Mutating a minibinder against an Ig-like domain-containing protein

The target was an Ig-like domain-containing protein from Streptosporangiales: MSKILFAAVVCVAATTPPMAAHAAQTVLTCRISTAAGQPVTFTPAVGFLPRTVTAQGTLVLTGCSSTAPAAANLRSGRLTVHGTGRAFCTGVQNIRGKGHITWYGADGGEAGVSTLRPALSQVRSHNPGDMLLSGTITKGPLAGARTAGSATPTSDVSTCATRGITGVHGAGTMTFSL

The starting binder was: DDIENDPEFLSYSPEQQETLRKDKEFMQSDEFRRLYDSPGGKEAFFFLPFIPLFGFREVYKSLFQ

Here is the predicted structure of the unmutated complex.
Amino acid sequence: MSKILFAAVVCVAATTPPMAAHAAQTVLTCRISTAAGQPVTFTPAVGFLPRTVTAQGTLVLTGCSSTAPAAANLRSGRLTVHGTGRAFCTGVQNIRGKGHITWYGADGGEAGVSTLRPALSQVRSHNPGDMLLSGTITKGPLAGARTAGSATPTSDVSTCATRGITGVHGAGTMTFSL
Amino acid sequence: DDIENDPEFLSYSPEQQETLRKDKEFMQSDEFRRLYDSPGGKEAFFFLPFIPLFGFREVYKSLFQ
Repeated sequence: MSKILFAAVVCVAATTPPMAAHAAQTVLTCRISTAAGQPVTFTPAVGFLPRTVTAQGTLVLTGCSSTAPAAANLRSGRLTVHGTGRAFCTGVQNIRGKGHITWYGADGGEAGVSTLRPALSQVRSHNPGDMLLSGTITKGPLAGARTAGSATPTSDVSTCATRGITGVHGAGTMTFSL
Repeated sequence: DDIENDPEFLSYSPEQQETLRKDKEFMQSDEFRRLYDSPGGKEAFFFLPFIPLFGFREVYKSLFQ
């Protein structure tokens, strides 16, 4: 005599497996740097504690290589950005801003102007420079693309917690994905 | 720069305030400068995307263990 009672009505809230992450395809990769004598500037200085800071910069995109016909004539560019956010020495929050990329082709002729809208994001803090480079192209060549920038400072930022930082030079990579 | 009277600092808990004091002291130290000047030190400082506002000292040092 054995009675096995399995009374398990498990009301599982819909555990939809996450949709496979949309794998945006990188269509353009550029080296990016601040021009000599033209650091990204901060007003007021970025300091140890979070405060509202305005950032402005002009960066050059070089060695752009593409995997898509729509990007094939985007060989270099000049990016101007400005943005506002809460910034501190190791991060940023609540970025808002705008940028423009003037593109140049292989012959050095202008190949259009893109509008960059940096992502308004929190929590996923990057260095301040990267947050201005990450966002969406809303107009012009590569419209609809997501951008991601990764720049390493080439100037000394170690005084941030003492004197603050009013400017930074950097170099790295910027990618565009559809 | 004196943080003790900053309204942002004063808004944090005593434990958070103590963590920030240690973080700020570390960022002014010879140890930090040595790590920052070492290979990868600038990248680590600039690319700590997952450090919240508090605990920079412990996380940064751990990258060089």

All structures and binding outcomes here were computed, and none was measured.

The first mutant combined F47->R and I51->F, and its predicted affinity improved on the starting design. In the loop after binder helix 4, F47 had rested against target S150, and arginine made a hydrogen bond there instead, a reasonable match for a serine hydroxyl. I51 had made no lasting contact and its replacement only grazed target T90, although binder F45 now packed there too. The credit could not be divided, and both mutations went into the running best.

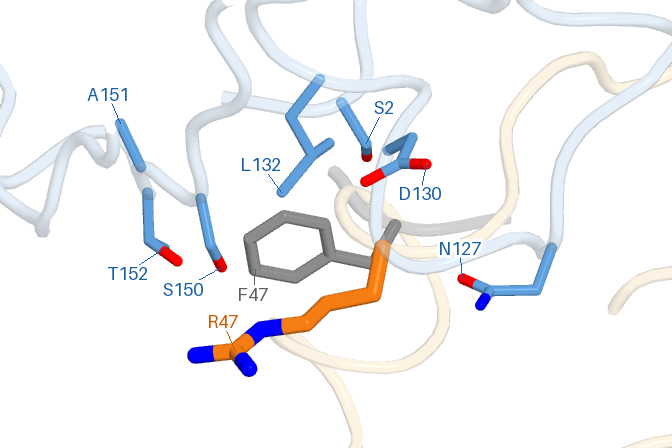
F47->R near target N127, S150 and T152, with the old side chain gray, the new one orange and target residues blue. The close-ups each come from a single predicted structure, whose polar contacts are dashed; the text counts only contacts that most of the models share.

Swapped into the running best, D1->T, E8->K and F56->V impaired predicted binding. E8, in binder helix 1, had formed a salt bridge with target R86, and lysine put a positive charge beside that arginine, the likeliest cause of the decline. T1 packed against target T162, and the smaller V56 still reached target T90. The mutant was dropped.

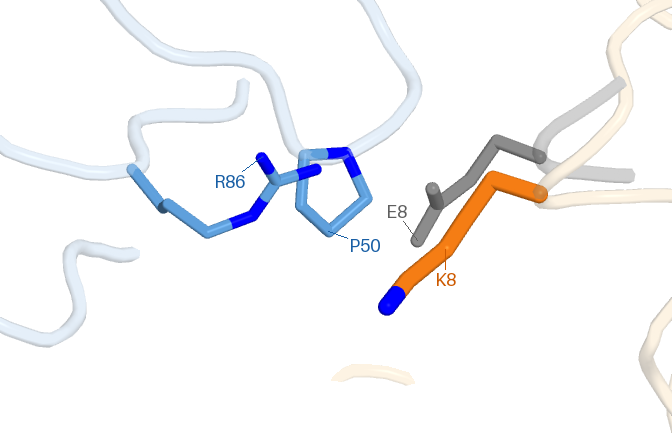
E8->K with target P50 and R86.

The predicted effect of E8->R, F46->E and L53->A was strongly detrimental. R8 found target L49 and the backbone of P50, but again gave up the salt bridge. In binder helix 4, E46 hydrogen-bonded to target N127 and the T152 backbone, while losing the phenylalanine's contact with V157. Shortening binder L53 kept target F88 but let go of P50. The new hydrogen bonds apparently could not make up for the lost charge pair and nonpolar packing.

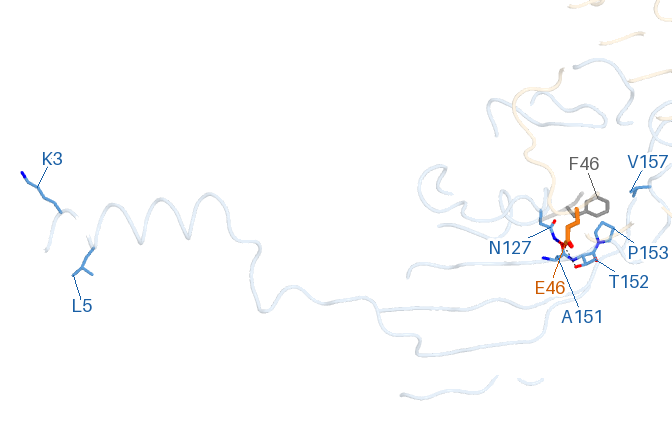
F46->E among target N127, T152, P153 and V157.

The outcome of Y12->F, L20->Y and Q28->I was a loss of predicted binding. Binder residue 12 stayed marginal, brushing target L49 instead of P50. In helix 2, Y20 kept the leucine's contact with target F48 and added L49 and a hydrogen bond to the F48 backbone, while I28 added target A161 to its contact with T162. Yet binder I3 came off target F48, K24 lost its hydrogen bond to the A161 backbone, and M27 left T90. The substitutions may have disturbed their neighbours' fit.

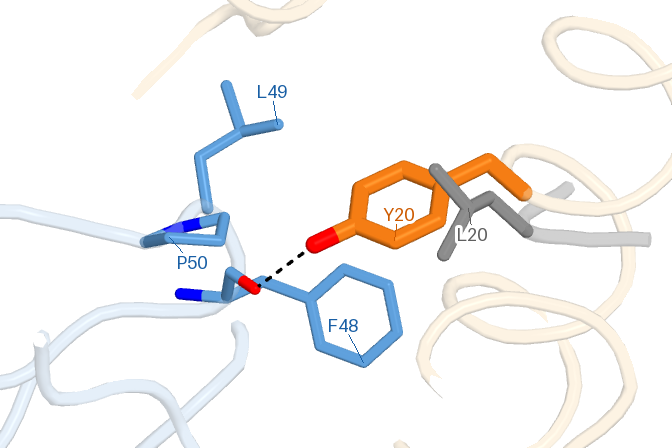
L20->Y beside target F48, L49 and P50.

When K24->L, F46->T, L48->D and F51->V were introduced, the predicted verdict was improvement. L24 gave up the lysine's hydrogen bond to the target A161 backbone but stayed on F48, an aromatic ring well suited to a nonpolar partner. T46 kept target P153 and exchanged V157 for N127. Binder residue 48, previously without a stable contact, now hydrogen-bonded through its backbone to target H126, and V51 settled against T90 and H126. Smaller side chains may have let this stretch sit closer, and binder Y36 also gained a hydrogen bond to the target V157 backbone. All four mutations were carried forward.

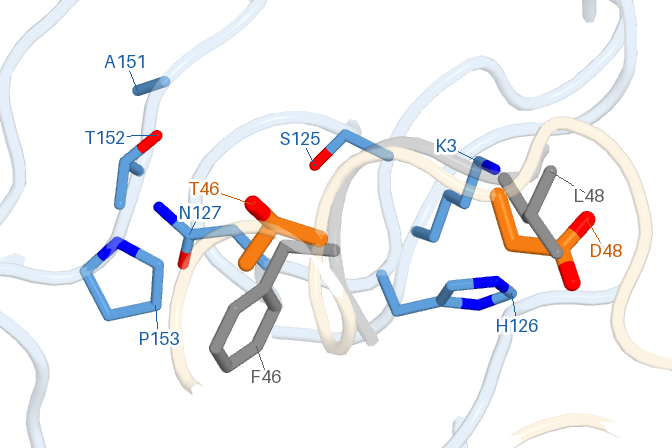
F46->T and L48->D near target H126, N127 and P153.

Predicted binding dropped with E8->I, Y12->D, L24->F and D48->K. I8 still lay against target P50 but could not pair with R86, making this another unfavourable mutant without the glutamate. D12 lost the tyrosine's faint touch on P50, while F24 added target A161 to F48. K48 lost the backbone hydrogen bond to target H126 and only skimmed S125, and binder V51 left H126 as well. Either lost polar interaction could have mattered.

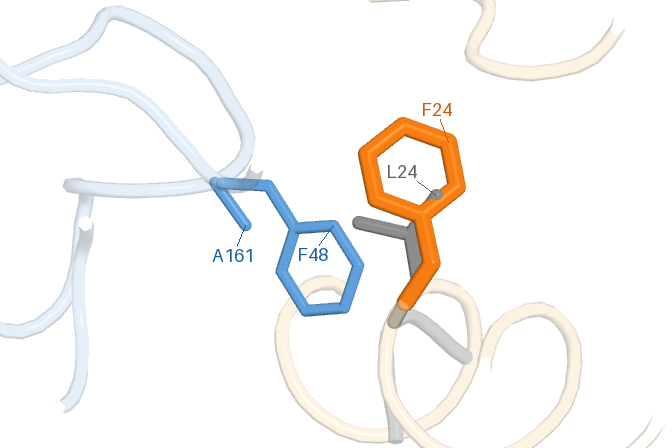
L24->F with target F48 and A161.

For F32->L, D48->H and L53->E, predicted affinity declined from the running best. In binder helix 3, leucine scarcely reached target S158, where the phenylalanine had packed. H48 lost the hydrogen bond to target H126 and only brushed R124 and S125. E53 kept target F88 but lost P50, as alanine had, and a carboxylate was probably a poor partner for those nonpolar rings. New hydrogen bonds from binder Q28 and R47 did not compensate.

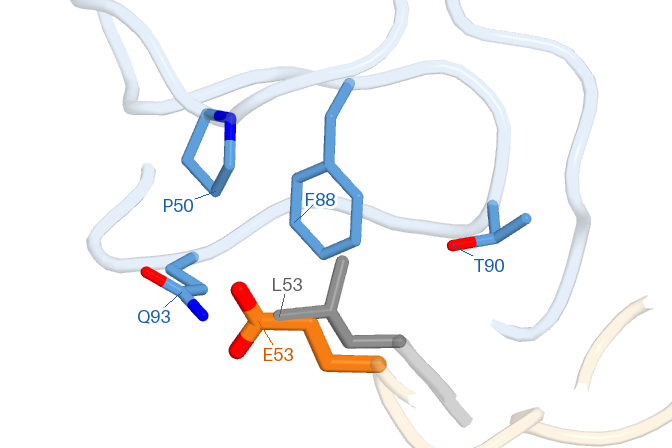
L53->E near target P50, F88 and T90.

Placed in the running best, L24->F, E43->S, D48->E and F50->Q left predicted binding about the same, and were not kept. F24 again touched target F48 and A161, so it was probably not the main problem earlier. S43 loosened the binder's contact with target T152, and Q50 was as tenuous on H126 as the phenylalanine had been. E48 lost the backbone hydrogen bond to H126, which suggested that the bond was dispensable, at least with an acid still in that position.

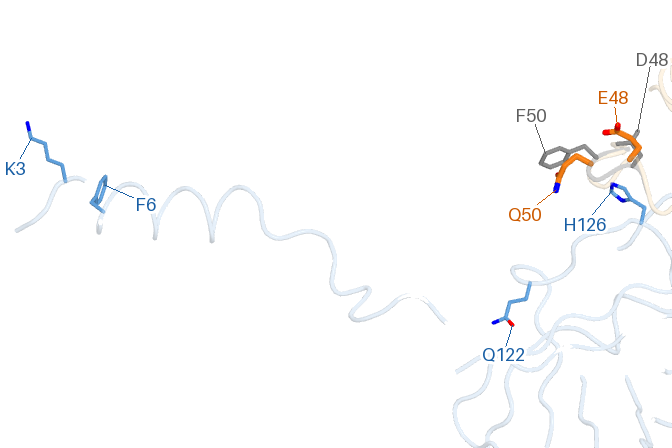
F50->Q and D48->E near target Q122 and H126.

The expected effect of D1->V, R33->Q and F50->Y on affinity was beneficial. Valine gave the binder's previously unengaged N-terminus a contact with target T162, whose methyl group suits a small nonpolar partner. Nearby, binder Q28 gained packing and a hydrogen bond to the backbone at target A161. Q33, in helix 3, kept the hydrogen bond to target S158 but surrendered the arginine's salt bridge with D156, and Y50 made no persistent contact. Better packing around A161 and T162 was a plausible explanation, though no mutation was tested alone. This became the running best.

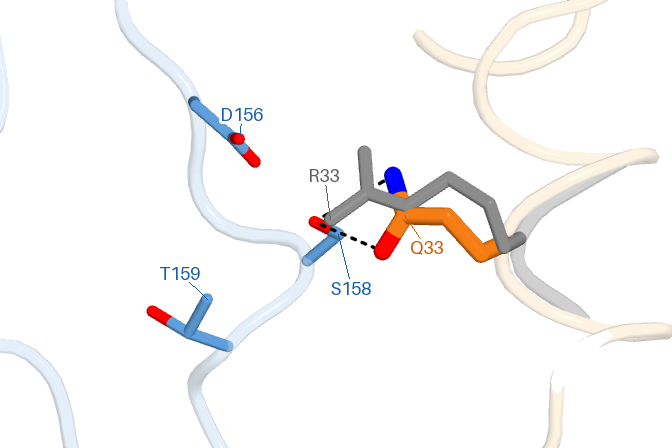
R33->Q with target D156, S158 and T159.

Y36->M, F45->I and D48->Q resulted in a predicted loss of binding. Binder Y36 had packed on target V157 and S158 and hydrogen-bonded to the V157 backbone; methionine, with neither ring nor hydroxyl, hardly reached V157. I45 lost the phenylalanine's contact with that same valine and its backbone hydrogen bond to target H126. Q48 left target R124, against which the aspartate had been lying, and binder F32 came off S158. Stripping the aromatic cover from V157 probably contributed.

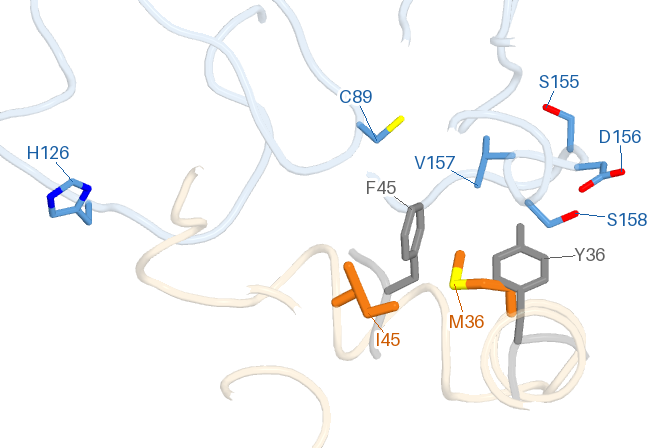
Y36->M and F45->I near target H126, V157 and S158.

With T46->F, R47->F, Y50->F and P52->F introduced, the prediction was severe impairment. The binder adopted a different pose. T46 had sat on target H126 and P153, whereas F46 lay on P128 and L132. The other three positions, previously peripheral at most, now packed extensively: F47 on target residues including V40 and V168, F50 around L116 and L133, and F52 around A55 and I95. So many added aromatic rings may have favoured another hydrophobic surface, and those contacts belonged to a poorer predicted complex.

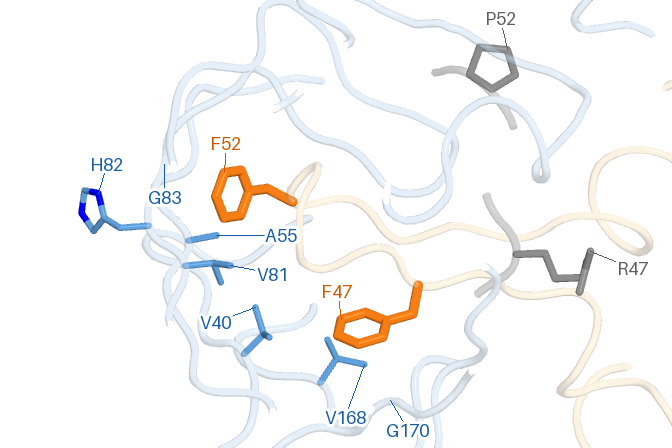
R47->F and P52->F near target V40, A55, V81 and V168, with the old binder laid onto the new pose.

Predicted binding stayed level given E43->S, F45->W, Y50->E and P52->H. W45 kept target V157, added packing on C89, and traded the hydrogen bond to H126 for one to the C89 backbone, so another aromatic seemed acceptable here. H52 made a backbone hydrogen bond to target T90, which the proline had only grazed. S43, like the glutamate, just brushed target T152, and E50 barely reached R124. The running best was unchanged.

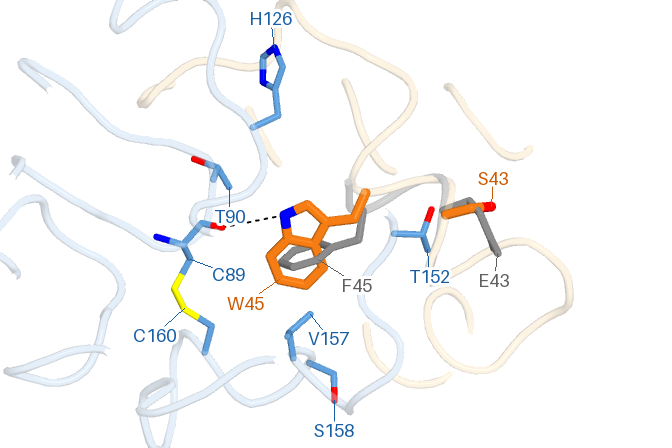
F45->W and E43->S near target C89, H126, T152 and V157.

The mutant with E43->D, F45->L, L53->V and F56->S showed a steep predicted decline in affinity. D43 gained a hydrogen bond to target T152, and L45 kept the backbone bond to H126 but lost V157. V53 no longer held target P50 or F88, and S56, in binder helix 5, fell away from T90. Nonpolar packing was thus lost at several places together, which probably outweighed the polar gain.

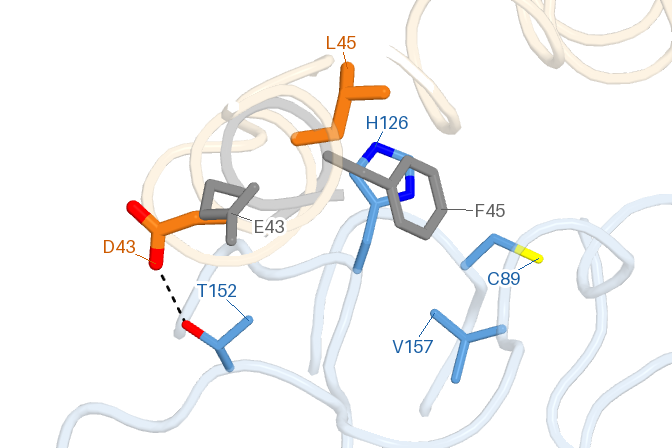
F45->L and E43->D with target C89, H126, T152 and V157.

Swapping in L24->I, F32->L and Y36->K greatly impaired predicted binding. No reliable pose emerged, so the new side chains' contacts could not be read. The old ones had covered target F48, S158 and V157, respectively. Mutations at binder F32 and Y36 had each appeared in weaker mutants already, and removing both rings may have undermined the seating of helix 3.

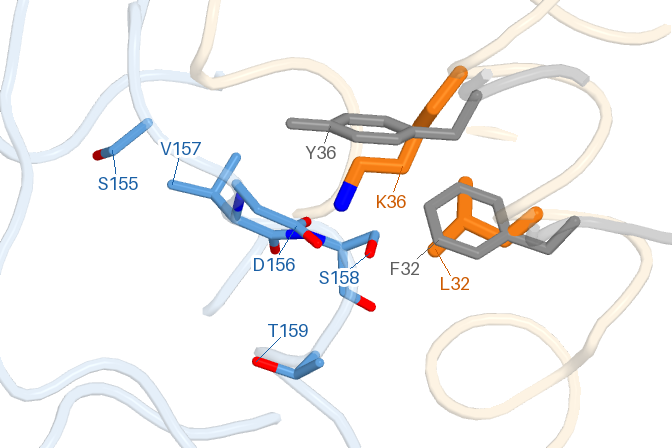
Y36->K and F32->L near target V157 and S158, with the mutant laid onto the earlier design's pose.

The predicted effect of Q33->R, R47->Q, D48->N and Y50->F was detrimental. R33 restored the salt bridge with target D156. Q47 packed on target R124 and S125 and hydrogen-bonded to the R124 backbone, where the arginine had only skimmed H126. However, N48 left R124, binder F45 lost its bond to H126, T46 left P153 and Q28 stopped packing on A161. Binder residue 50 remained out of contact. Losing the acid near R124 may have mattered, but the contacts singled out no cause.

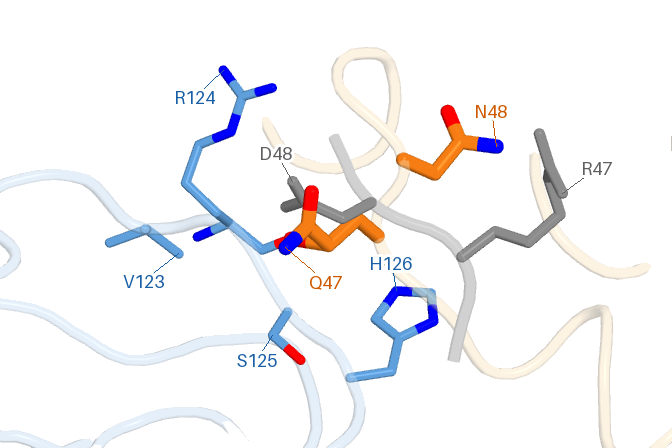
R47->Q and D48->N beside target R124, S125 and H126.

The outcome of I3->K, Y36->K, E43->Q and Y50->M was a large predicted loss of binding, and the pose shifted. Binder I3 had packed on target F48 and L49, whereas lysine only grazed L49. K36 kept none of the tyrosine's contacts with target V157 and S158. Q43 lost a faint contact with target T152, and M50 brushed R124. Putting charges in place of two well-packed side chains probably loosened the interface, and binder E8, M27 and Q28 also lost contacts.

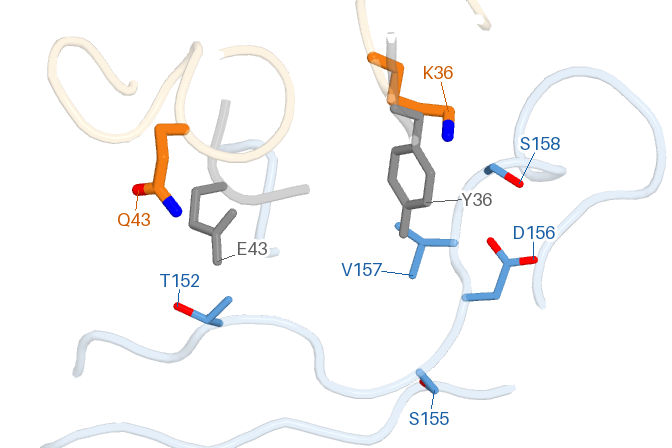
Y36->K and E43->Q near target T152, V157 and S158.

The best design overall carried D1->V, K24->L, R33->Q, F46->T, F47->R, L48->D, F50->Y and I51->V. It was predicted to bind far better than the start, with a confidently modelled interface.

Its sequence was: VDIENDPEFLSYSPEQQETLRKDLEFMQSDEFQRLYDSPGGKEAFTRDPYVPLFGFREVYKSLFQ

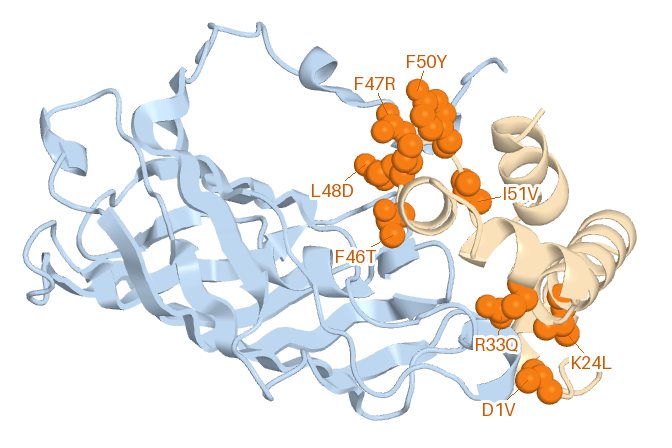
The whole final complex, with the target pale blue, the binder pale orange and side chains that differ from the start as orange spheres.

With the caution that mutations always came in groups, the predictions favoured nonpolar cover for target F48 and L49, supplied mainly by binder I3, L20, L24 and M27, and a full-length leucine at binder 53 for target P50 and F88. They favoured aromatic rings at binder 32, 36 and 45 around target V157 and S158, with tyrosine at 36 for its hydrogen bond and phenylalanine or tryptophan at 45. Binder F56 on target T90 and the compact T46 and V51 near H126 completed that packing, with V1 and Q28 against target T162.

Among polar residues, the predictions favoured glutamate at binder 8 opposite target R86, an acid at 48 near target R124, and hydrogen bonds from Q28 and Q33 to the target A161 backbone and S158. A salt bridge to target D156 was dispensable, and binder positions 43 and 50 tolerated some variation. The changes to avoid were a positive charge facing R86, smaller or charged replacements at binder 3, 32, 36, 45, 53 and 56, and a cluster of added phenylalanines across binder 46 to 52.